Scientist: The target is a bacterial cupin 2 conserved barrel domain-containing protein, with this sequence: MPTKLESPTKVESIGTKPKIIHEYIGLVNSKTNDLSIAQMESPCGWSEPGQRPDFNEYTVVLDGRLKVETEKDTIYVNKGQAIIAYAGEWVRYSTPDENGAKYLAVCVPAFTLETVHRDKEQYT

The starting binder is a nanobody of 116 residues: EVQLVESGGGLVQPGRSLTLSCAASGFIFSTSATGWYRQAPGKQRELVAAIIVDVIKYADSVKGRFTISRDNAKNSIYLQMNSLRPEDTALYYCAASYIYGKEIYWGQGTQVTVSS

Predicted structure:
């Protein structure tokens, strides 16, 4: 029997700039741990530190543009495009444009405190 | 500035109890992924217990003995450690991350030593 989830869980992230997160599937909303599916709304100027996550992250950009820095390149992901970051790859995400970005992120396995990875590089 | 400050570690005999505390400033625990890790000499750091918004998780080795809790008014998390064993000896760290964040904030650690 399929399970219908009536609504996502809304979480506001209060980092360098707030972003809005709607988790549809994951530990918080569905109590499942095989993957997370969350829609993100990041404002203009939002960024996060670089990291090497212990999950694969699959991102589809629904509006605006996502900037993705890697060890070798900077990649821009526009509306209608997607990017895959495999576990252990260093990436740093940001939304520098005036309208920010709206994107869907899938983490495999699910986001947990254990699957977060920190970047220790120190040039910022 | 994010600061996580642990307290409550010490030297105790096997079978006794300790309560660890972690207070945060510049960071809100109630809407975050937070928890306790430990690192024993010569071993890798391991998760002990976590609260992710309202979902609680424990390592198998501490289930039934340790209890994590959160006081939102004090912006603090606690680890009640009962029936302590010598293998619980470790440096215990408070840790936190924003939900779907890419950065873990760490405290400096509080030593727990269980020996006769």
């Amino acid at each position: 029997m399929p399970t219908k989830l009536e609504s996502p869980t809304k979480v506001e992230s209060i980092g360098t700039k707030p972003k809005i997160i709607h988790e549809y599937i994951g530990l918080v909303n569905s109590k499942t741990n095989d993957l997370s599916i969350a829609q993100m709304e990041s404002p203009c100027g939002w960024s996060e530190p670089g990291q090497r996550p212990d999950f694969n992250e699959y991102t589809v950009v629904l509006d605006g543009r996502l900037k993705v820095e890697t060890e070798k390149d900077t990649i821009y992901v526009n509306k209608g495009q997607a990017i895959i970051a495999y576990a252990g790859e260093w990436v740093r995400y940001s939304t520098p444009d005036e309208n920010g970005a709206k994107y869907l992120a899938v983490c495999v396995p699910a986001f947990t405190l254990e699957t977060v990875h920190r970047d220790k590089e120190q040039y910022t | 500035e994010v600061q996580l400050v642990e307290s409550g570690g010490g030297l105790v005999q096997p079978g006794r109890s300790l309560t660890l505390s972690c207070a945060a400033s510049g960071f809100i625990f109630s809407t975050s992924a937070t928890g306790w890790y430990r690192q024993a000499p010569g071993k890798q750091r391991e998760l002990v217990a976590a609260i992710i918004v309202d979902v609680i998780k424990y390592a198998d080795s501490v289930k039934g003995r340790f209890t994590i809790s959160r006081d939102n008014a004090k912006n603090s998390i606690y680890l009640q450690m009962n029936s302590l064993r010598p293998e619980d000896t470790a440096l215990y760290y408070c840790a936190a991350s924003y939900i779907y964040g890419k950065e873990i904030y760490w405290g400096q650690g509080t030593q727990v030593t269980v020996s006769s």

How does it sit on the target?

Colleague: Much of the contact comes from CDR3. Numbering each chain sequentially, without an antibody scheme, binder Tyr100 lies against the target's strands and hydrogen-bonds to its Glu23 and Ser36, while binder Lys102 forms salt bridges with target Glu48 and Glu57. In CDR2, Val53 and Val55 rest on target Val28, and Lys57 pairs with target Glu114. The binder's Ala33 and Tyr37 meet Leu113 in a target helix. All the structures and outcomes here come from computation rather than experiment.

Scientist: Taking the best design so far as the parent each time, what does Gly101→Ala in CDR3 do?

Colleague: It ranks about the same, so the parent stays. Glycine only grazes target Phe111 and Val116, as does alanine. There seems to be room for a methyl group but little for it to do.

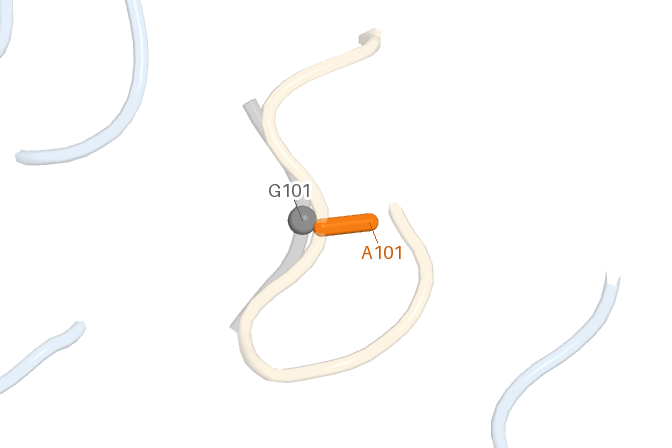
Gly101→Ala, with the old side chain gray and the new one orange; target residues, blue in other close-ups, are too distant to be drawn. Throughout, dashed lines are the polar contacts of just the one model drawn; the text goes by what most predictions agree on, which may be fewer bonds.

Scientist: And Ile104→Glu, further along that loop?

Colleague: That variant ranks worse. Isoleucine lies against target Val116, whereas the glutamate variant cannot be placed reliably. A charge probably suits this nonpolar neighbor poorly.

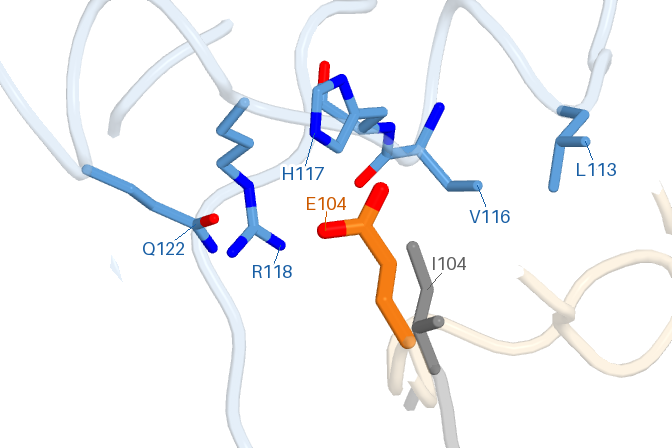
Ile104→Glu, with target Leu113, Val116, His117 and Arg118.

Scientist: What about Glu103→Gln next door?

Colleague: It ranks better and becomes the parent. Glutamine keeps the contact with target Pro49 and adds a backbone hydrogen bond to target Gln51. Elsewhere, binder Ile52 reaches target Leu27, and binder Ile99 reaches target Phe111. Removing a negative charge near the target loop that carries Glu48 may ease repulsion.

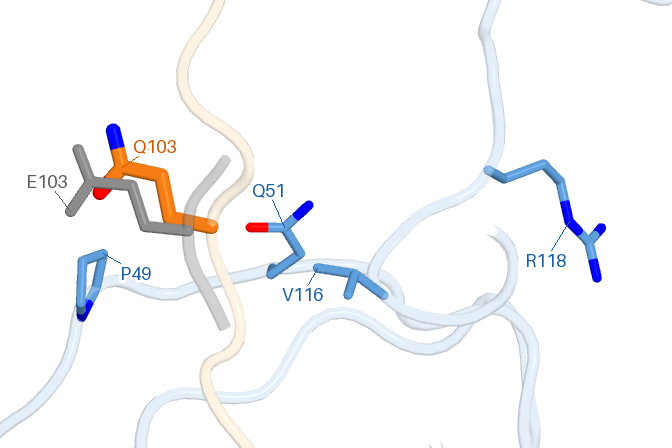
Glu103→Gln, with target Pro49, Gln51, Val116 and Arg118.

Scientist: How does Ile99→Asn fare in CDR3?

Colleague: It ranks far worse. The parent's isoleucine touches target Val11 and Phe111, and with asparagine no dependable arrangement emerges. The two side chains are similar in size, which suggests that the trouble is a polar amide on a hydrophobic patch.

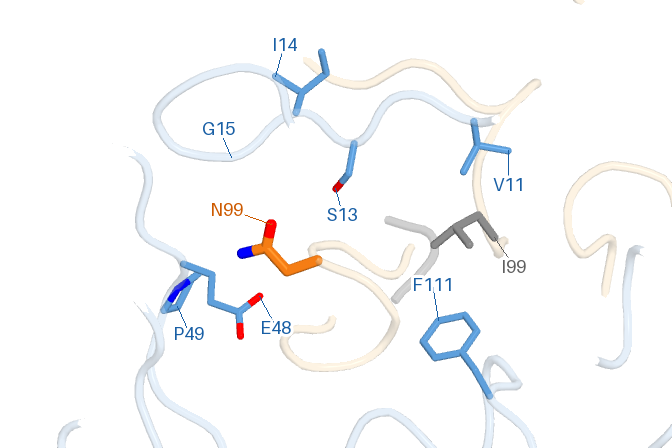
Ile99→Asn laid onto the parent's pose, with target residues including Val11, Ile14 and Phe111.

Scientist: What happens with Tyr98→Arg, just before it?

Colleague: This one ranks better and is carried forward. In the parent, tyrosine simply rests on target Ile14. Arginine contacts both Ile14 and Gly15 and hydrogen-bonds to the Ile14 backbone. Binder Thr31 also gains contact with target Val11, though binder Gln103 loses its bond to target Gln51. A flexible side chain may fit this strand end better, but the starting design's tyrosine makes the same contacts as arginine, so they don't fully explain the gain.

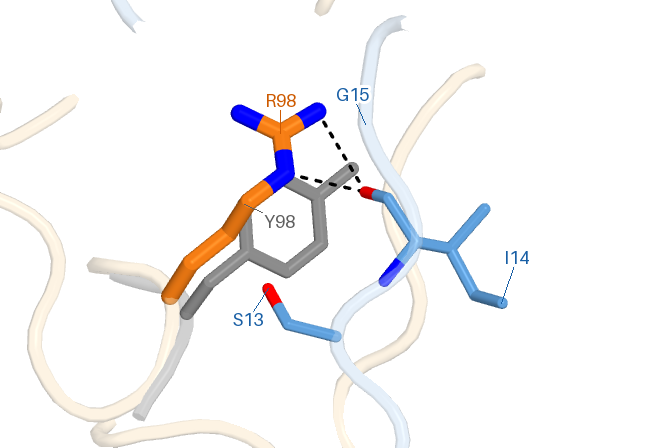
Tyr98→Arg, with target Ser13, Ile14 and Gly15.

Scientist: Back at binder position 104, what about Ile104→Trp?

Colleague: The variant ranks far worse. Isoleucine sits against target Leu113 in this parent, and the tryptophan variant has no trustworthy placement. Being hydrophobic is apparently not enough, and the large indole may not fit beside the helix.

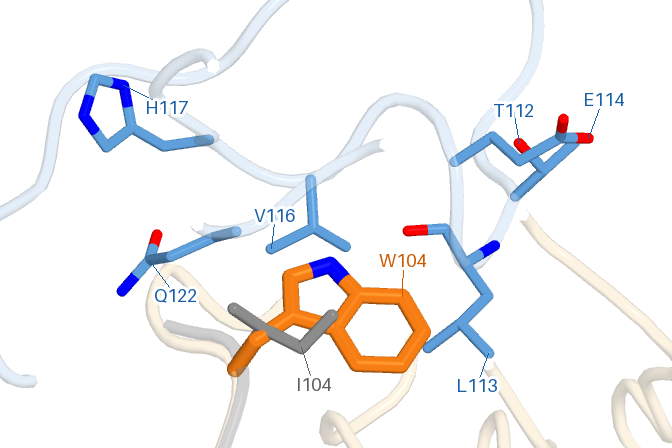
Ile104→Trp laid onto the parent's pose, with target residues including Leu113, Val116 and His117.

Scientist: What does Lys102→Phe do in CDR3?

Colleague: It ranks far worse than the parent. Lysine runs past target Gln51, Pro53 and Tyr93 and forms salt bridges with target Glu48 and Glu57. Phenylalanine keeps much of that packing and adds target Phe55, but both salt bridges go. The ring seems unable to make up for the lost charge.

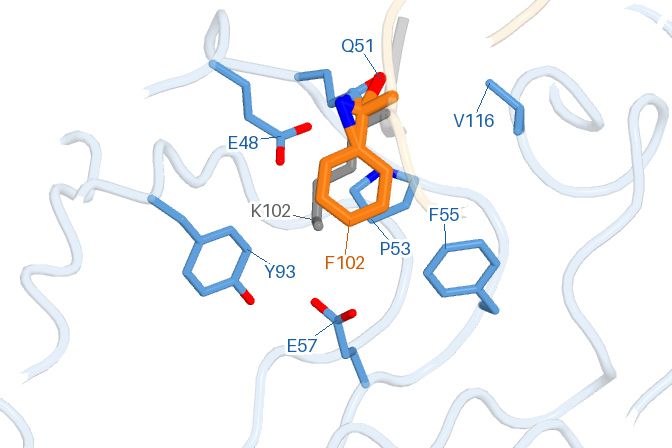
Lys102→Phe, with target residues including Glu48, Phe55, Glu57 and Tyr93.

Scientist: And a polar residue there, Lys102→Asn?

Colleague: That also ranks far worse. Asparagine touches target Gln51 and Pro53 and makes a backbone hydrogen bond to Gln51, but the salt bridges vanish, along with some packing by binder Thr31, Val55 and Ser97. A short, neutral amide is probably a poor substitute for a long side chain that delivers a positive charge.

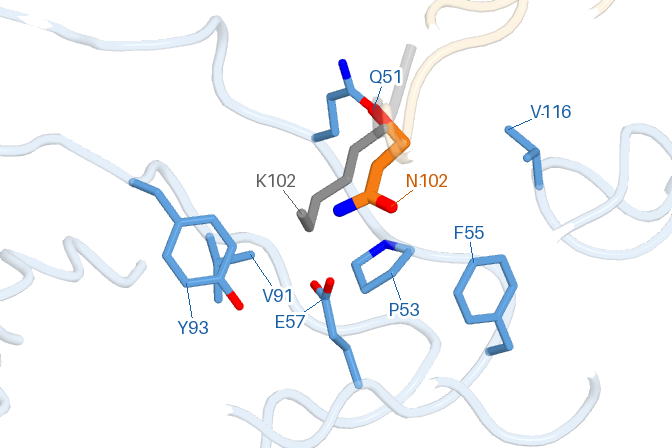
Lys102→Asn, with target residues including Gln51, Pro53, Glu57 and Tyr93.

Scientist: How about Ser97→Leu, near the start of CDR3?

Colleague: Leucine ranks far worse. The small serine nestles against target Val116, while the variant's position on the target is uncertain. Crowding is a plausible cause.

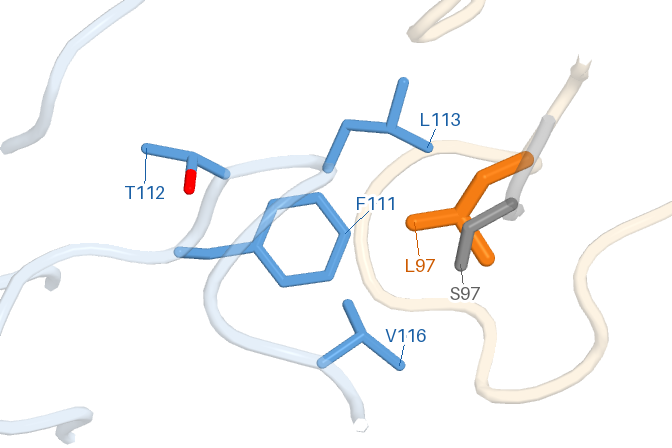
Ser97→Leu, with target Phe111, Thr112, Leu113 and Val116.

Scientist: Over in CDR2, what comes of Val53→Leu?

Colleague: The ranking is essentially unchanged, and valine stays. Leucine keeps the contact with target Val28 and extends to target Val11, while binder Thr31 loses its own contact with Val11. The gain and the loss may simply cancel.

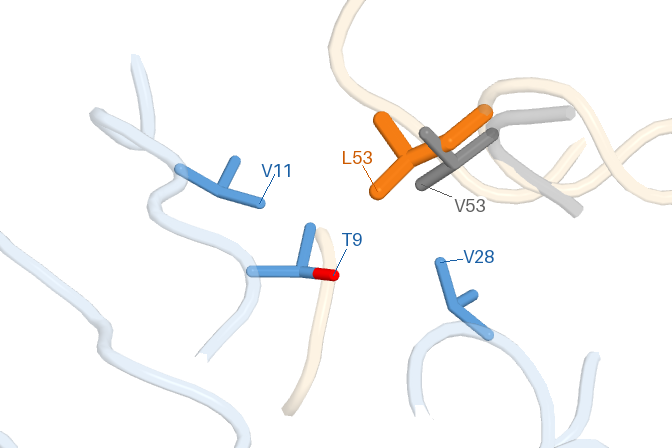
Val53→Leu, with target Thr9, Val11 and Val28.

Scientist: What about Lys102→Gly?

Colleague: It ranks far worse. Glycine removes the side chain that pairs with target Glu48 and Glu57, and the complex cannot be modelled with confidence. Extra loop flexibility may contribute, but the loss of positive charge is what glycine shares with phenylalanine and asparagine.

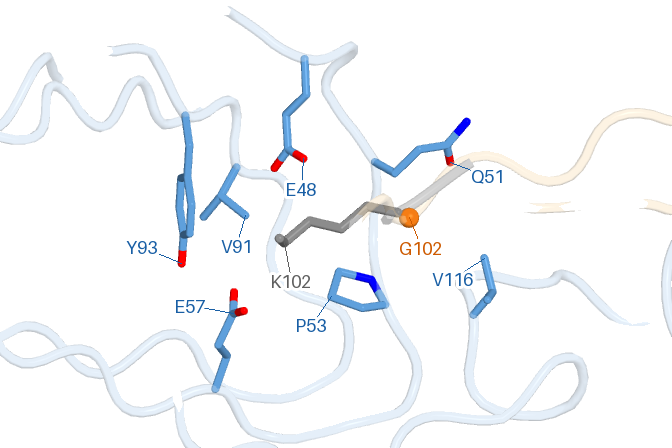
Lys102→Gly laid onto the parent's pose, with target residues including Glu48, Gln51 and Glu57.

Scientist: And Thr34→Phe in CDR1?

Colleague: That change ranks far worse. Threonine only brushes target Leu113, and the variant has no reliable pose, so the contacts don't explain it. The bulky ring might disturb the nanobody's own structure.

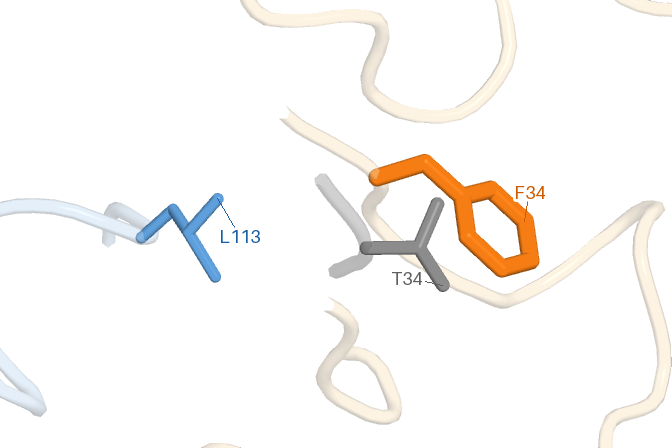
Thr34→Phe, with target Leu113.

Scientist: Returning to CDR3, how does Gly101→Ile do?

Colleague: It ranks about level with the parent and isn't kept. Glycine makes hardly any contact, whereas isoleucine reaches target Lys19 and Trp46, and new hydrogen bonds appear at binder Tyr37, Tyr100 and Lys102. However, binder Thr31, Ala33 and Ile52 lose contact with target Val11, Phe111 and Leu27, respectively. The interface seems to trade one set of contacts for another.

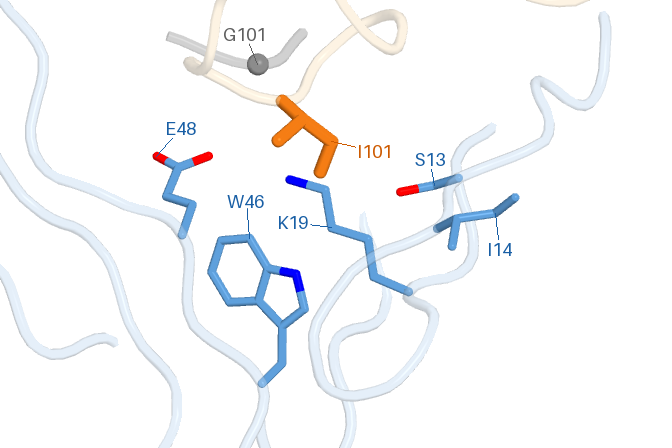
Gly101→Ile, with target residues including Lys19, Trp46 and Glu48.

Scientist: What is the result of Ile99→Phe?

Colleague: The variant ranks better and takes over as parent. Isoleucine at this stage touches only target Val11. Phenylalanine keeps that contact and spreads across target Ile21, Glu23, Val28 and Phe111, and binder Val53 also reaches Val11. The ring probably fills this largely hydrophobic patch more completely, which would also fit the poor showing of asparagine.

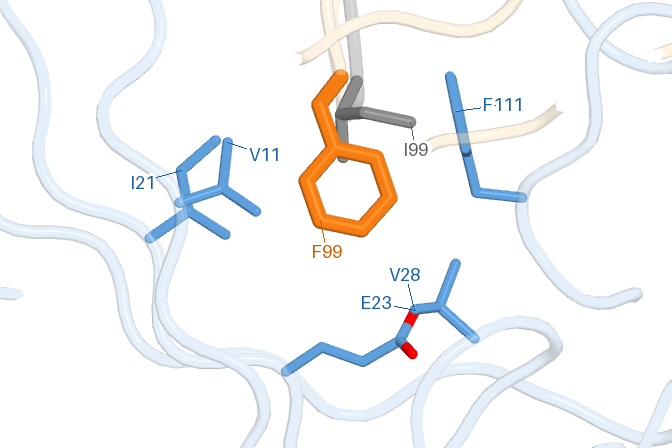
Ile99→Phe, with target Val11, Ile21, Glu23, Val28 and Phe111.

Scientist: And its neighbor, with Tyr100→Asn?

Colleague: Asparagine ranks far worse. Tyrosine lies against target Ile21, Ala38, Met40, Cys107 and Phe111 and hydrogen-bonds to target Glu23 and Ser36. Asparagine retains only the contacts with Met40 and Phe111. Although an amide can form hydrogen bonds, it appears too short to reach those partners or cover the surrounding surface.

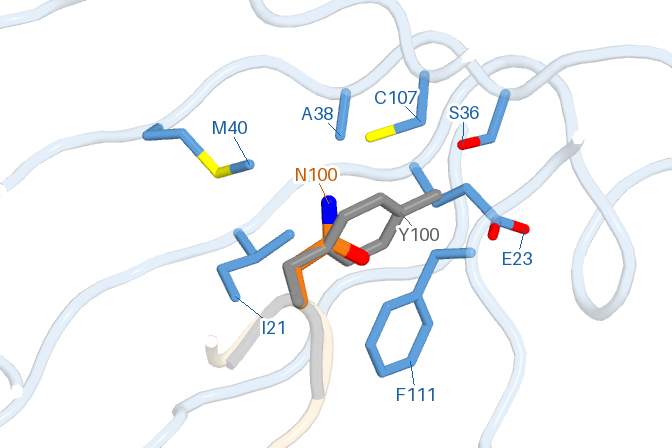
Tyr100→Asn, with target residues including Glu23, Ser36, Met40 and Phe111.

Scientist: What does Ala33→Gly do in CDR1?

Colleague: It ranks worse. Alanine fits against target Phe111 and Leu113, while glycine scarcely reaches Leu113. Even a single methyl group seems to provide useful packing here.

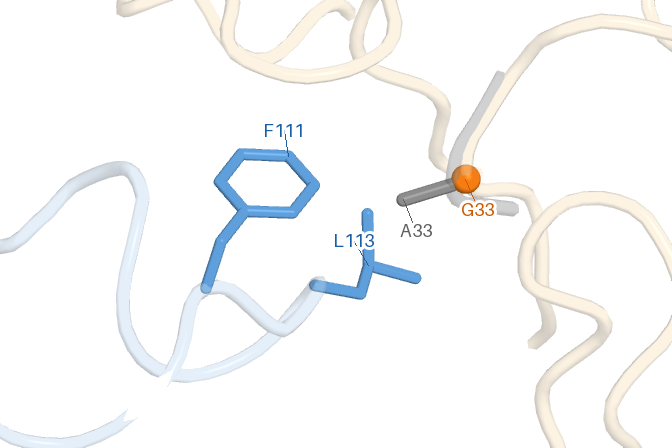
Ala33→Gly, with target Phe111 and Leu113.

Scientist: How about Ser97→Met in CDR3?

Colleague: That one ranks far worse. Methionine touches target Phe111 and Leu113 in place of serine's contact with target Val116. Those contacts alone don't account for the drop, but together with the leucine result they suggest too little room for a large side chain.

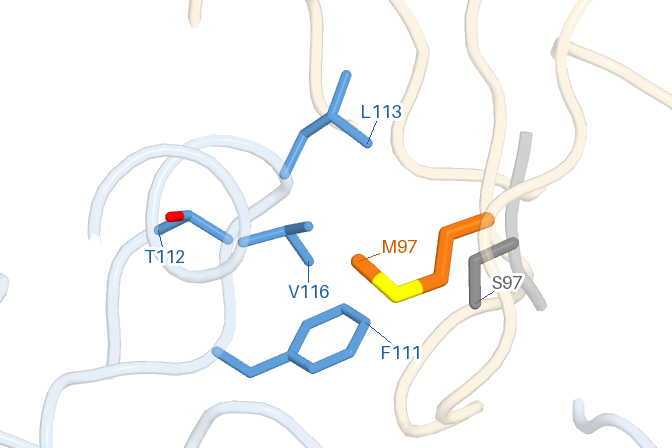
Ser97→Met, with target Phe111, Thr112, Leu113 and Val116.

Scientist: Which design comes out best overall?

Colleague: The one carrying Tyr98→Arg/Ile99→Phe/Glu103→Gln. It ranks far better than the start, and its interface is predicted with confidence. Its sequence is: EVQLVESGGGLVQPGRSLTLSCAASGFIFSTSATGWYRQAPGKQRELVAAIIVDVIKYADSVKGRFTISRDNAKNSIYLQMNSLRPEDTALYYCAASRFYGKQIYWGQGTQVTVSS

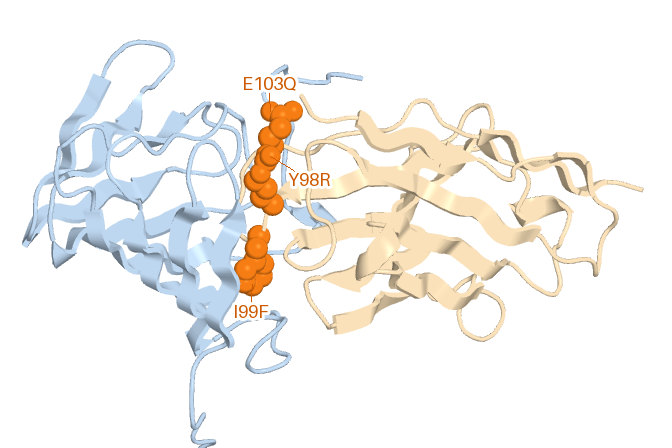
The whole final complex, with the target pale blue, the binder pale orange and the side chains that differ from the start as orange spheres.

Scientist: So what does this target want from a binder?

Colleague: The predictions favor a CDR3 with two adjacent aromatic residues: Phe99 over the hydrophobic patch around target Val11 and Phe111, and Tyr100 reaching target Glu23 and Ser36. They also favor the long, positive Lys102 facing target Glu48 and Glu57. Around that core, binder Arg98 suits the backbone of target Ile14, and a neutral glutamine is preferred to glutamate at binder position 103.

Along the target stretch from Phe111 to Val116, size appears to matter most, with the binder's Ala33, small Ser97 and medium, nonpolar Ile104 preferred. Binder positions 53 and 101 tolerate the larger aliphatic residues tried, without gaining from them. The changes to avoid in the binder are bulk at 34, 97 or 104, a negative charge at 104, glycine at 33, a short polar residue at 99 or 100, and loss of the positive charge at 102.